Engineer: What surface does this minibinder cover on ribosomal RNA large subunit methyltransferase H?

Target: MAVTLLSVGKLKENYLREGVAEYAKRLAKFCTFDSIEVADVKIPDDPSPAEAAKVLETEGAAILARLPKNTLVIALAVEGGPLSSPAFADLIGEAANRGTSRICFVIGGSLGLSEAVKHASDRLLSFSPMTFPHQLMRLLFIEQLYRAFTILHHQTYHK

Starting binder: GKLEEIKEEIYEAIERAREVEEGSEEYKDIQQEFRNLLDELVPEVSPDDLAEVLYEIYEYQQEVFDKKREEARRRQ

Computed backbone of the complex, before any changes:
Amino acid sequence: MAVTLLSVGKLKENYLREGVAEYAKRLAKFCTFDSIEVADVKIPDDPSPAEAAKVLETEGAAILARLPKNTLVIALAVEGGPLSSPAFADLIGEAANRGTSRICFVIGGSLGLSEAVKHASDRLLSFSPMTFPHQLMRLLFIEQLYRAFTILHHQTYHK
Amino acid sequence: GKLEEIKEEIYEAIERAREVEEGSEEYKDIQQEFRNLLDELVPEVSPDDLAEVLYEIYEYQQEVFDKKREEARRRQ
Repeated sequence: MAVTLLSVGKLKENYLREGVAEYAKRLAKFCTFDSIEVADVKIPDDPSPAEAAKVLETEGAAILARLPKNTLVIALAVEGGPLSSPAFADLIGEAANRGTSRICFVIGGSLGLSEAVKHASDRLLSFSPMTFPHQLMRLLFIEQLYRAFTILHHQTYHK
Repeated sequence: GKLEEIKEEIYEAIERAREVEEGSEEYKDIQQEFRNLLDELVPEVSPDDLAEVLYEIYEYQQEVFDKKREEARRRQ
């Protein structure tokens, strides 16, 4: 199985890059993991609805241009269905059982995802009702992905 | 310590969000407080521990909001 994380912006702090790299290394025994970053758009202080919409549109266009073909696309969005760690593992396991060979997860920028990206996605998932800052969400996501594979392989990491 | 104080504030923000209508202005204010508190938390956590601390906060959210959903079902 190949898993791609498509995300908006760069990880600004070395500890985030190192943390994500550690979990990517651990994932290598379970899947082929790859990461694609698209440029974030600078957001004005206290943006108007029109300014926010423009940021989302620009980031969304960049995401859509990078979506892989013939891939199950899952966007992380607050209006998505809630997901526990065991339920996330089940999602991945069921996809593998159906013969899905490629999954792309999408994490938006600080304003989230455009409607165009959500509509292009096969599924929406919400990891948490209260949203994490988007760079921290990347670390939480890759840890959750690793945790999901340990559950599927009956390893003791998840407790 | 400072780490534990910030974590306590995060947990309190999550509990307050449980009591508030999702989508309201009050909920949005608590959401912003939650994110700001996370930004304050990060420097206080060693890089090796950060993912586990984020997982603990994620788990706490799941527990709190599971209770919120159960309460809503009982009112129906």

Analyst: It covers a target loop, Phe127 to Pro133, and neighboring helices bearing Tyr15, Tyr23, Leu136, Leu139 and Gln144. Apart from those two tyrosines, residues we number below 80 are the binder's. All structures and outcomes here are computed, with no experimental confirmation.

Engineer: The opening round puts tyrosine in place of Leu54, which touches target Phe132, Leu136 and Leu139, and glutamine in place of Tyr58, whose partners include Phe127, Phe132 and Leu140.

Analyst: Predicted affinity decreases sharply. Tyr54 keeps its neighbors, while Gln58 hydrogen-bonds to Phe127's backbone and Gln144 but leaves Phe132 and Leu140. Crowding or lost nonpolar coverage could be responsible.

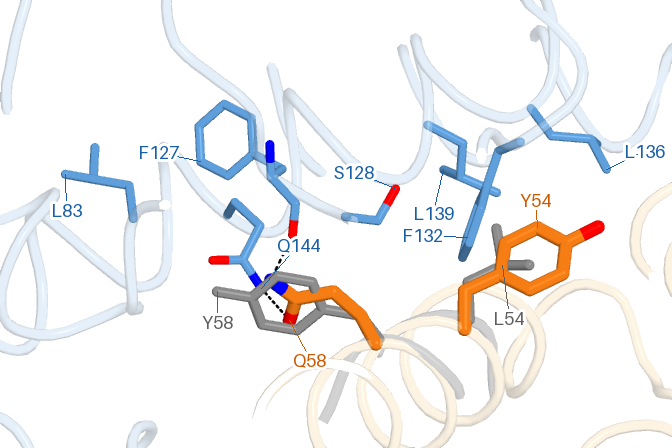
Tyr54 and Gln58 near target Phe127 and Phe132, with old side chains gray, new ones orange and target residues blue. Dashes in these pictures mark polar contacts in a single prediction; a bond that most other predictions lack is treated as absent in the text.

Engineer: What about lysine in place of both Leu54 and Phe34, whose ring lies against target Met130, Thr131 and Phe132?

Analyst: The calculation strongly disfavors it and cannot place the binder reliably. Burying charges in this nonpolar patch is probably costly.

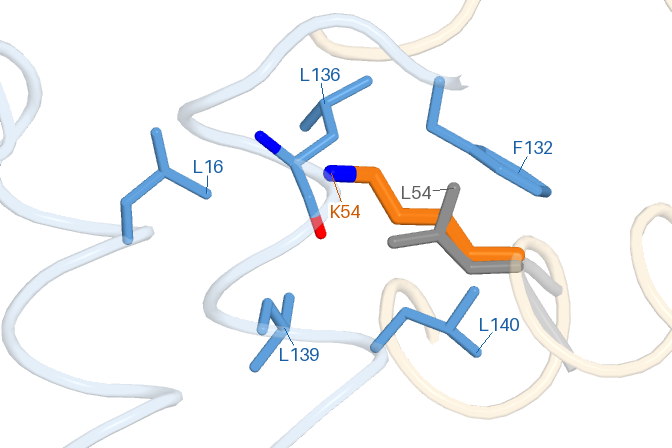
Lysine in place of Leu54, overlaid on the earlier pose near target Phe132 and Leu139.

Engineer: And lysine in place of Arg18, which has no lasting target contact, with asparagine in place of Gln31, which touches Met130 and hydrogen-bonds to Thr131?

Analyst: Predicted affinity increases, making this the current lead. Asn31 retains Met130 and the bond to Thr131's backbone, while Lys18 finds no steady partner. The shorter amide may fit better, though neither replacement is isolated.

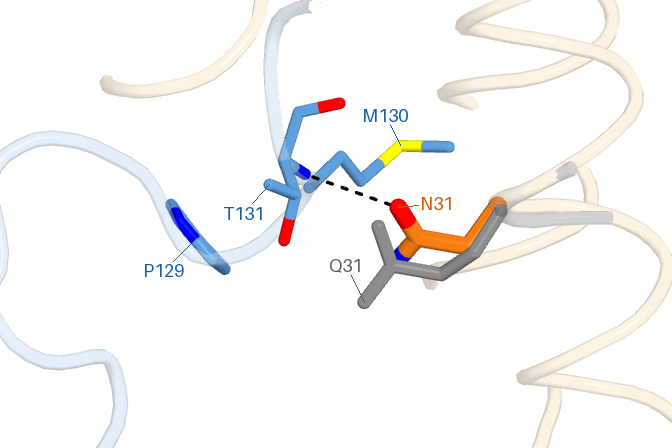
Asparagine in place of Gln31, beside target Met130 and Thr131.

Engineer: Histidine in place of Ala51, which sits against target Tyr23, Leu139 and Glu143?

Analyst: Predicted affinity is about level, so the lead stands. His51 touches only Tyr23, and new loop contacts from binder Tyr58 and Gln61 may compensate.

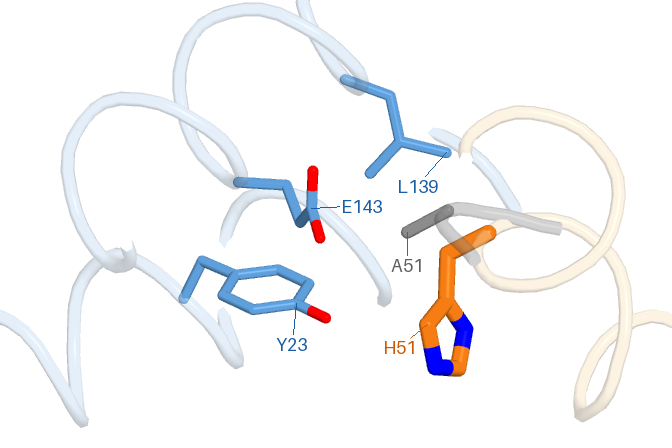
Histidine in place of Ala51, with target Tyr23, Leu139 and Glu143.

Engineer: Take tyrosine in place of Ile14, a Met130 contact, and leucine in place of Phe34, which spans Met130 to Phe132.

Analyst: That pair is heavily disfavored. Tyr14 still meets Met130, but Leu34 loses Thr131 and Phe132, suggesting poorer coverage of the loop.

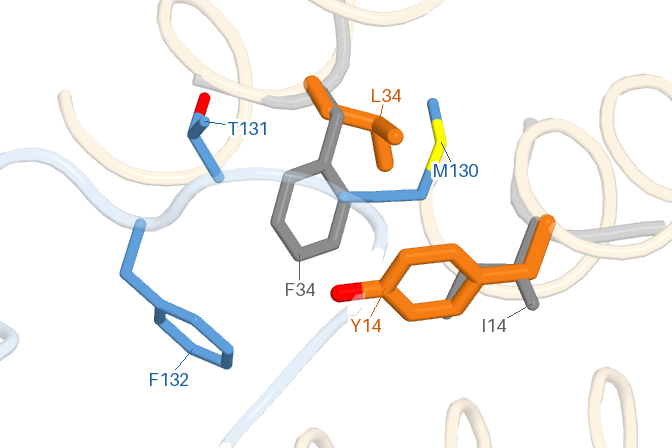
Replacements Tyr14 and Leu34, with target Met130 to Phe132.

Engineer: How about valine in place of Ala17, also on Met130, and asparagine in place of Gln62, which hydrogen-bonds to Phe127's backbone?

Analyst: Predicted affinity decreases. Val17 keeps its contact, while Asn62 only grazes the target. Shorter reach or valine's added bulk might explain it.

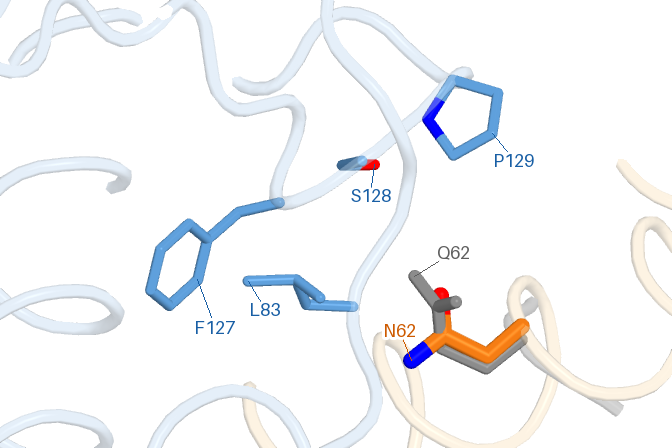
Asparagine in place of Gln62, near target Leu83 and Phe127.

Engineer: Serine in place of Asn31, the partner of Met130 and Thr131's backbone?

Analyst: The calculation has no clear preference, and asparagine stays. Ser31 touches Met130 without the hydrogen bond, so that bond appears dispensable.

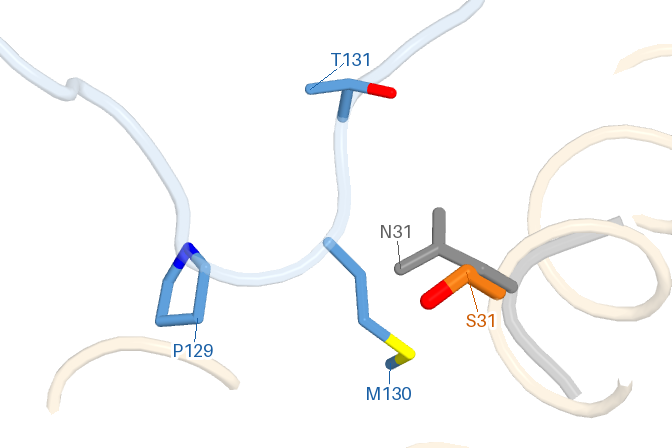
Serine in place of Asn31, beside target Met130 and Thr131.

Engineer: This round has glycine in place of Arg35, which lies along Thr131 to Pro133, and methionine in place of Phe65, which covers Pro129 and Met130.

Analyst: It is disfavored. Gly35 hardly reaches the loop, and Met65 loses Met130. Both reduce packing, and glycine may also loosen the binder's second helix.

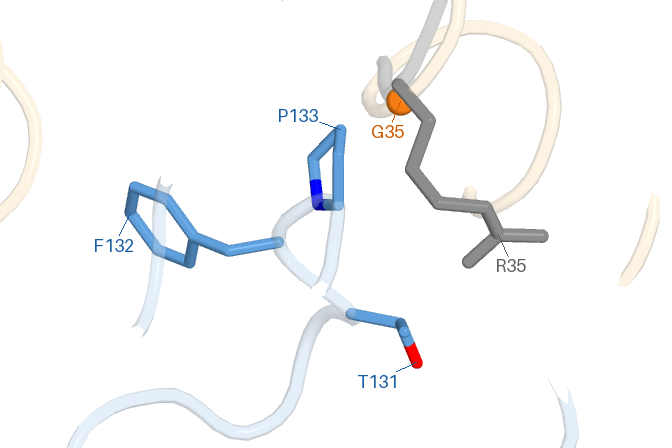
Glycine in place of Arg35, with target Thr131 to Pro133.

Engineer: What of lysine in place of that same Arg35, with phenylalanine in place of Tyr55, which rests on Glu143, Gln144 and Arg147?

Analyst: Predicted affinity hardly moves, and neither is kept. Lys35 preserves the loop contacts and bonds to Thr131, while Phe55 holds Gln144 and Arg147. Similar shapes seem to suffice.

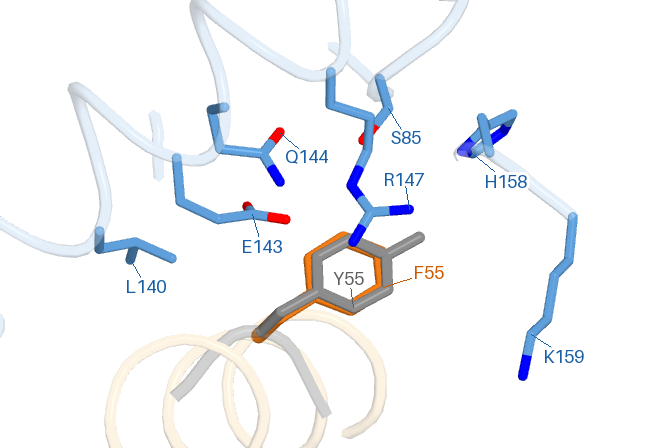
Phenylalanine in place of Tyr55, near target Gln144 and Arg147.

Engineer: Arginine in place of Leu38, which contacts target Phe132 and Pro133?

Analyst: There is a large decrease in predicted affinity, and no dependable binding arrangement emerges. A long, charged side chain probably suits those nonpolar rings poorly.

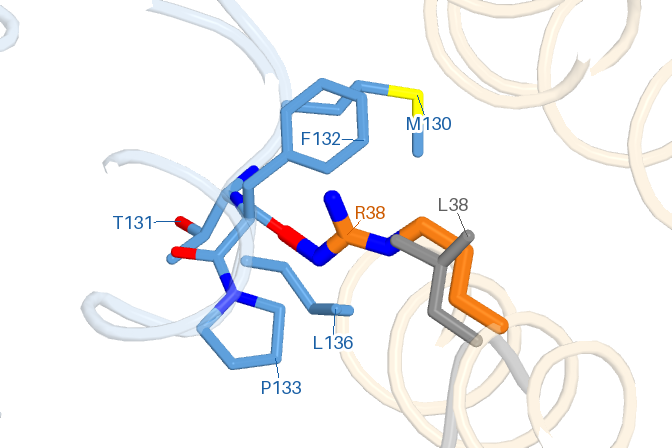
Arginine in place of Leu38, with target Phe132 and Pro133.

Engineer: And leucine in place of Phe34 alone, where the ring covers Met130 to Phe132?

Analyst: The calculation strongly disfavors it. Leu34 reaches only Met130, so this replacement is damaging even without Tyr14. Being hydrophobic is apparently insufficient without the ring's broad face.

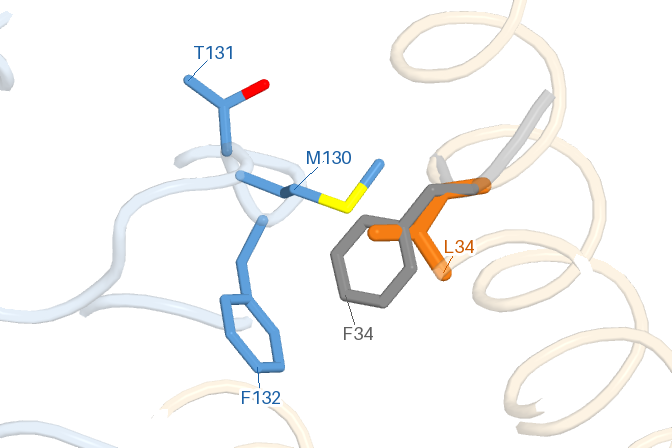
Leucine in place of Phe34, beside target Met130 to Phe132.

Engineer: Suppose leucine in place of Phe34 comes with phenylalanine in place of Leu38, its neighbor on target Phe132.

Analyst: Predicted affinity again decreases steeply. Phe38 adds Leu136, but Leu34 meets only Met130, and binder Arg35 loses Phe132 and Pro133. A ring one helical turn away seems no substitute.

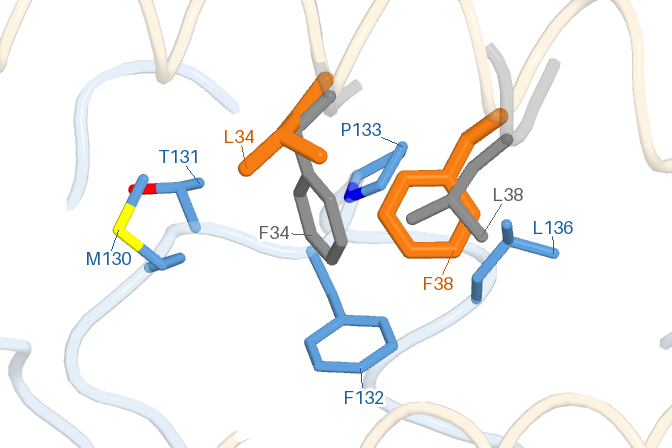
Replacements Leu34 and Phe38, with target Met130, Phe132 and Leu136.

Engineer: Next is tyrosine in place of Arg35, along Thr131 to Pro133, with leucine in place of Gln61, which touches Ser128 to Met130 and bonds to Met130's backbone.

Analyst: The prediction is essentially unchanged, as is the lead. Tyr35 covers the same residues, while Leu61 keeps Pro129 and Met130 without the bond. Nonpolar packing may offset that loss.

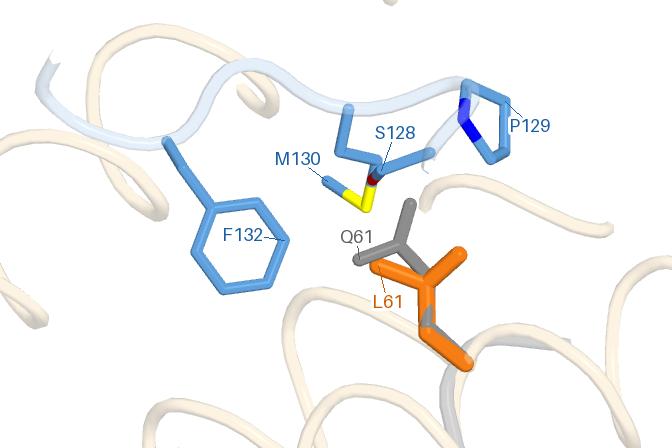
Leucine in place of Gln61, near target Ser128 to Met130.

Engineer: Lysine in place of Tyr58? In the current lead, that tyrosine bonds to Leu83's backbone and touches Phe127, Leu140 and Gln144.

Analyst: Lysine is favored by the calculation and carried forward. It lies against Phe127, Phe132 and Leu140 and hydrogen-bonds to Gln144. Its flexible carbon chain plausibly supplies the packing while its amine reaches a polar partner.

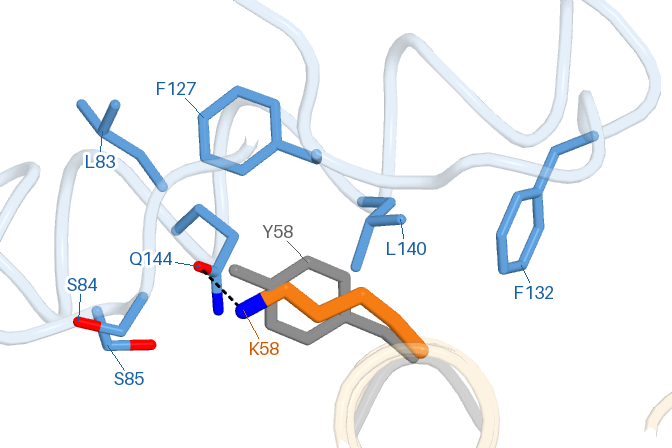
Lysine in place of Tyr58, among target Phe127, Phe132, Leu140 and Gln144.

Engineer: Tyrosine in place of Asp39, which only brushes Pro133 and Leu136?

Analyst: Predicted affinity holds steady, so aspartate remains. Tyr39 settles against Pro133, but this peripheral contact seems to add little.

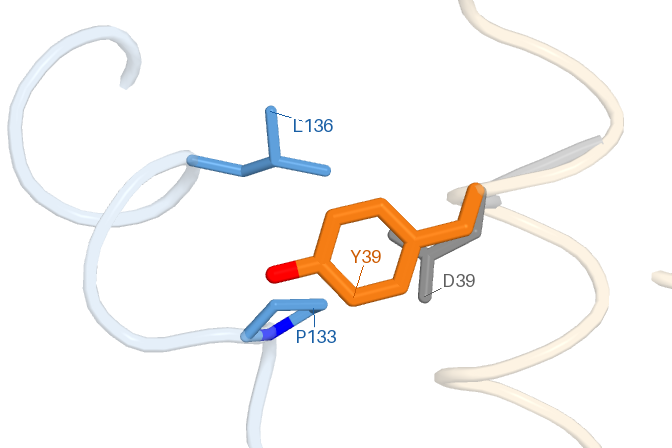
Tyrosine in place of Asp39, near target Pro133 and Leu136.

Engineer: Consider tyrosine in place of Arg35 and valine in place of Leu38. Both originals touch Phe132 and Pro133, and arginine here bonds to Thr131.

Analyst: The pair is disfavored. Both keep their packing partners, but that bond disappears. Since Tyr35 is tolerated in another pairing, valine's shorter reach is the likelier cause, though unproven.

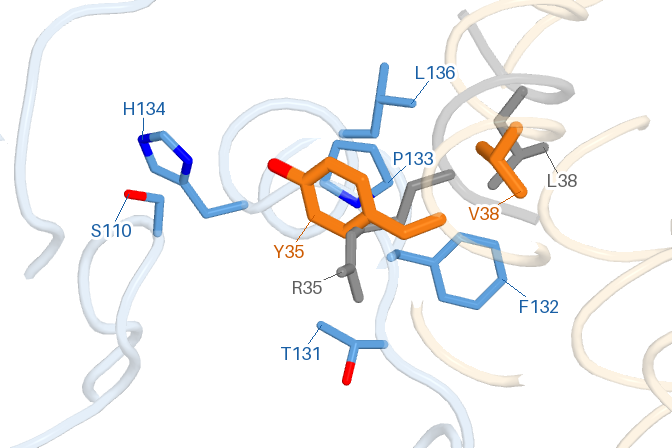
Replacements Tyr35 and Val38, with target Thr131 to Pro133.

Engineer: Isoleucine in place of Phe34, over Met130, Thr131 and Phe132?

Analyst: Predicted affinity decreases. Like leucine, isoleucine retains only Met130, again suggesting that the ring is needed to span this stretch.

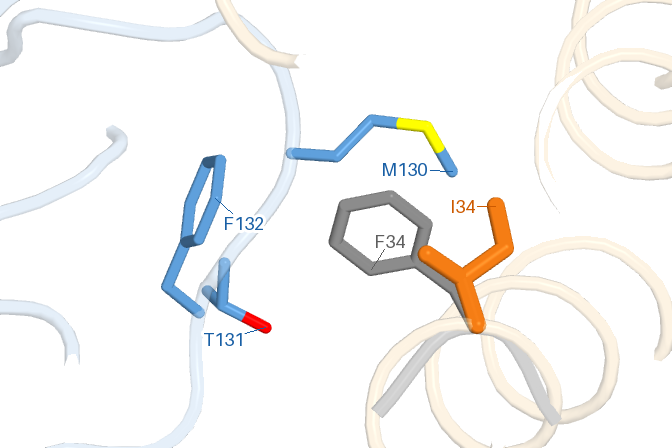
Isoleucine in place of Phe34, beside target Met130 to Phe132.

Engineer: What about methionine in place of Ile14, on target Met130, and isoleucine in place of Phe65, on Pro129 and Met130?

Analyst: They are strongly disfavored. Met14 keeps its partner, while Ile65 trades Met130 for Pro82, and binder Lys58 loses Phe132. Loosening the enclosure around Met130 may matter, but either replacement could contribute.

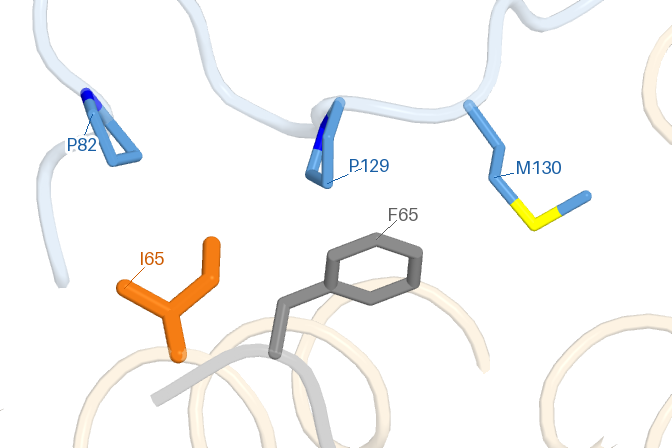
Isoleucine in place of Phe65, near target Pro82, Pro129 and Met130.

Engineer: And alanine in place of Val42, which touches target Tyr15 and Leu136, with asparagine in place of Gln61, along Ser128 to Met130?

Analyst: Predicted affinity increases, and both join the lead. Ala42 keeps its neighbors. Asn61 retains the bond to Met130's backbone and adds one to Ser128, although Lys58 loses its bond to Gln144. The smaller side chains may seat better, but their effects cannot be separated.

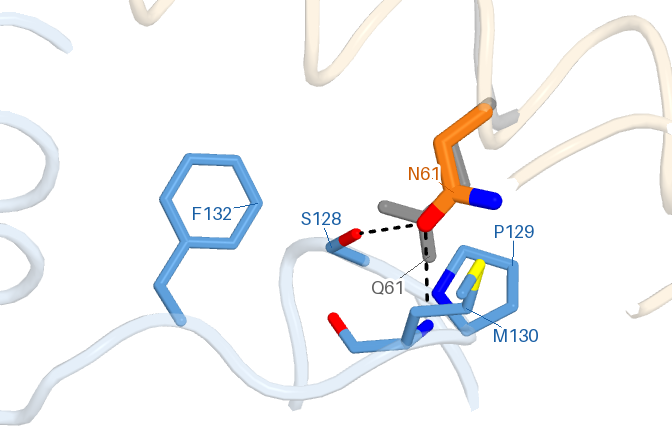
Asparagine in place of Gln61, beside target Ser128 to Met130.

Engineer: Which design is best overall?

Analyst: That one, carrying Lys18, Asn31, Ala42, Lys58 and Asn61. The calculation favors it greatly over the start and models its interface confidently.

Its sequence: GKLEEIKEEIYEAIERAKEVEEGSEEYKDINQEFRNLLDELAPEVSPDDLAEVLYEIKEYNQEVFDKKREEARRRQ

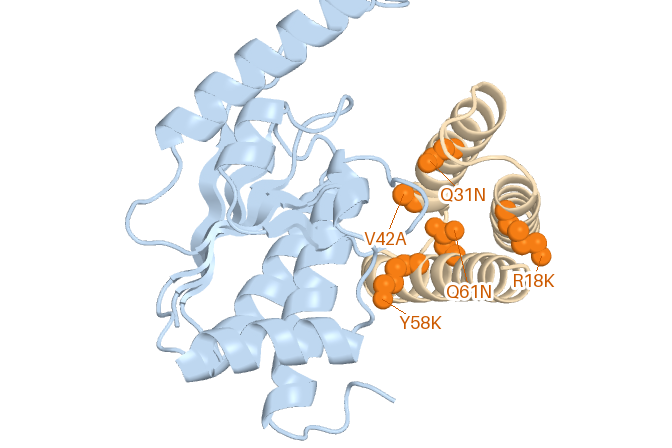
The final complex, with the target pale blue, the binder pale orange and replaced side chains as orange spheres.

Engineer: So what does this target want from a binder?

Analyst: The predictions favor nonpolar packing around target Met130, Phe132 and Pro133. The clearest preferences are an aromatic ring at binder position 34 and an uncharged side chain such as leucine at 38. Leu54, Phe65 and Ile14 also look worth keeping, though that evidence comes from paired replacements. Around this core, the calculation favors lysine at 58 and designs with short amides at 31 and 61 facing the loop backbone.

There is some latitude. Position 35 accepts lysine or tyrosine in certain pairings, and Ser31, Tyr39, His51 and Phe55 appear tolerated. The predictions argue against aliphatic substitutes at 34, arginine at 38, lysines at 34 and 54 together, and combinations that strip the side chain from 35 or the ring from 65.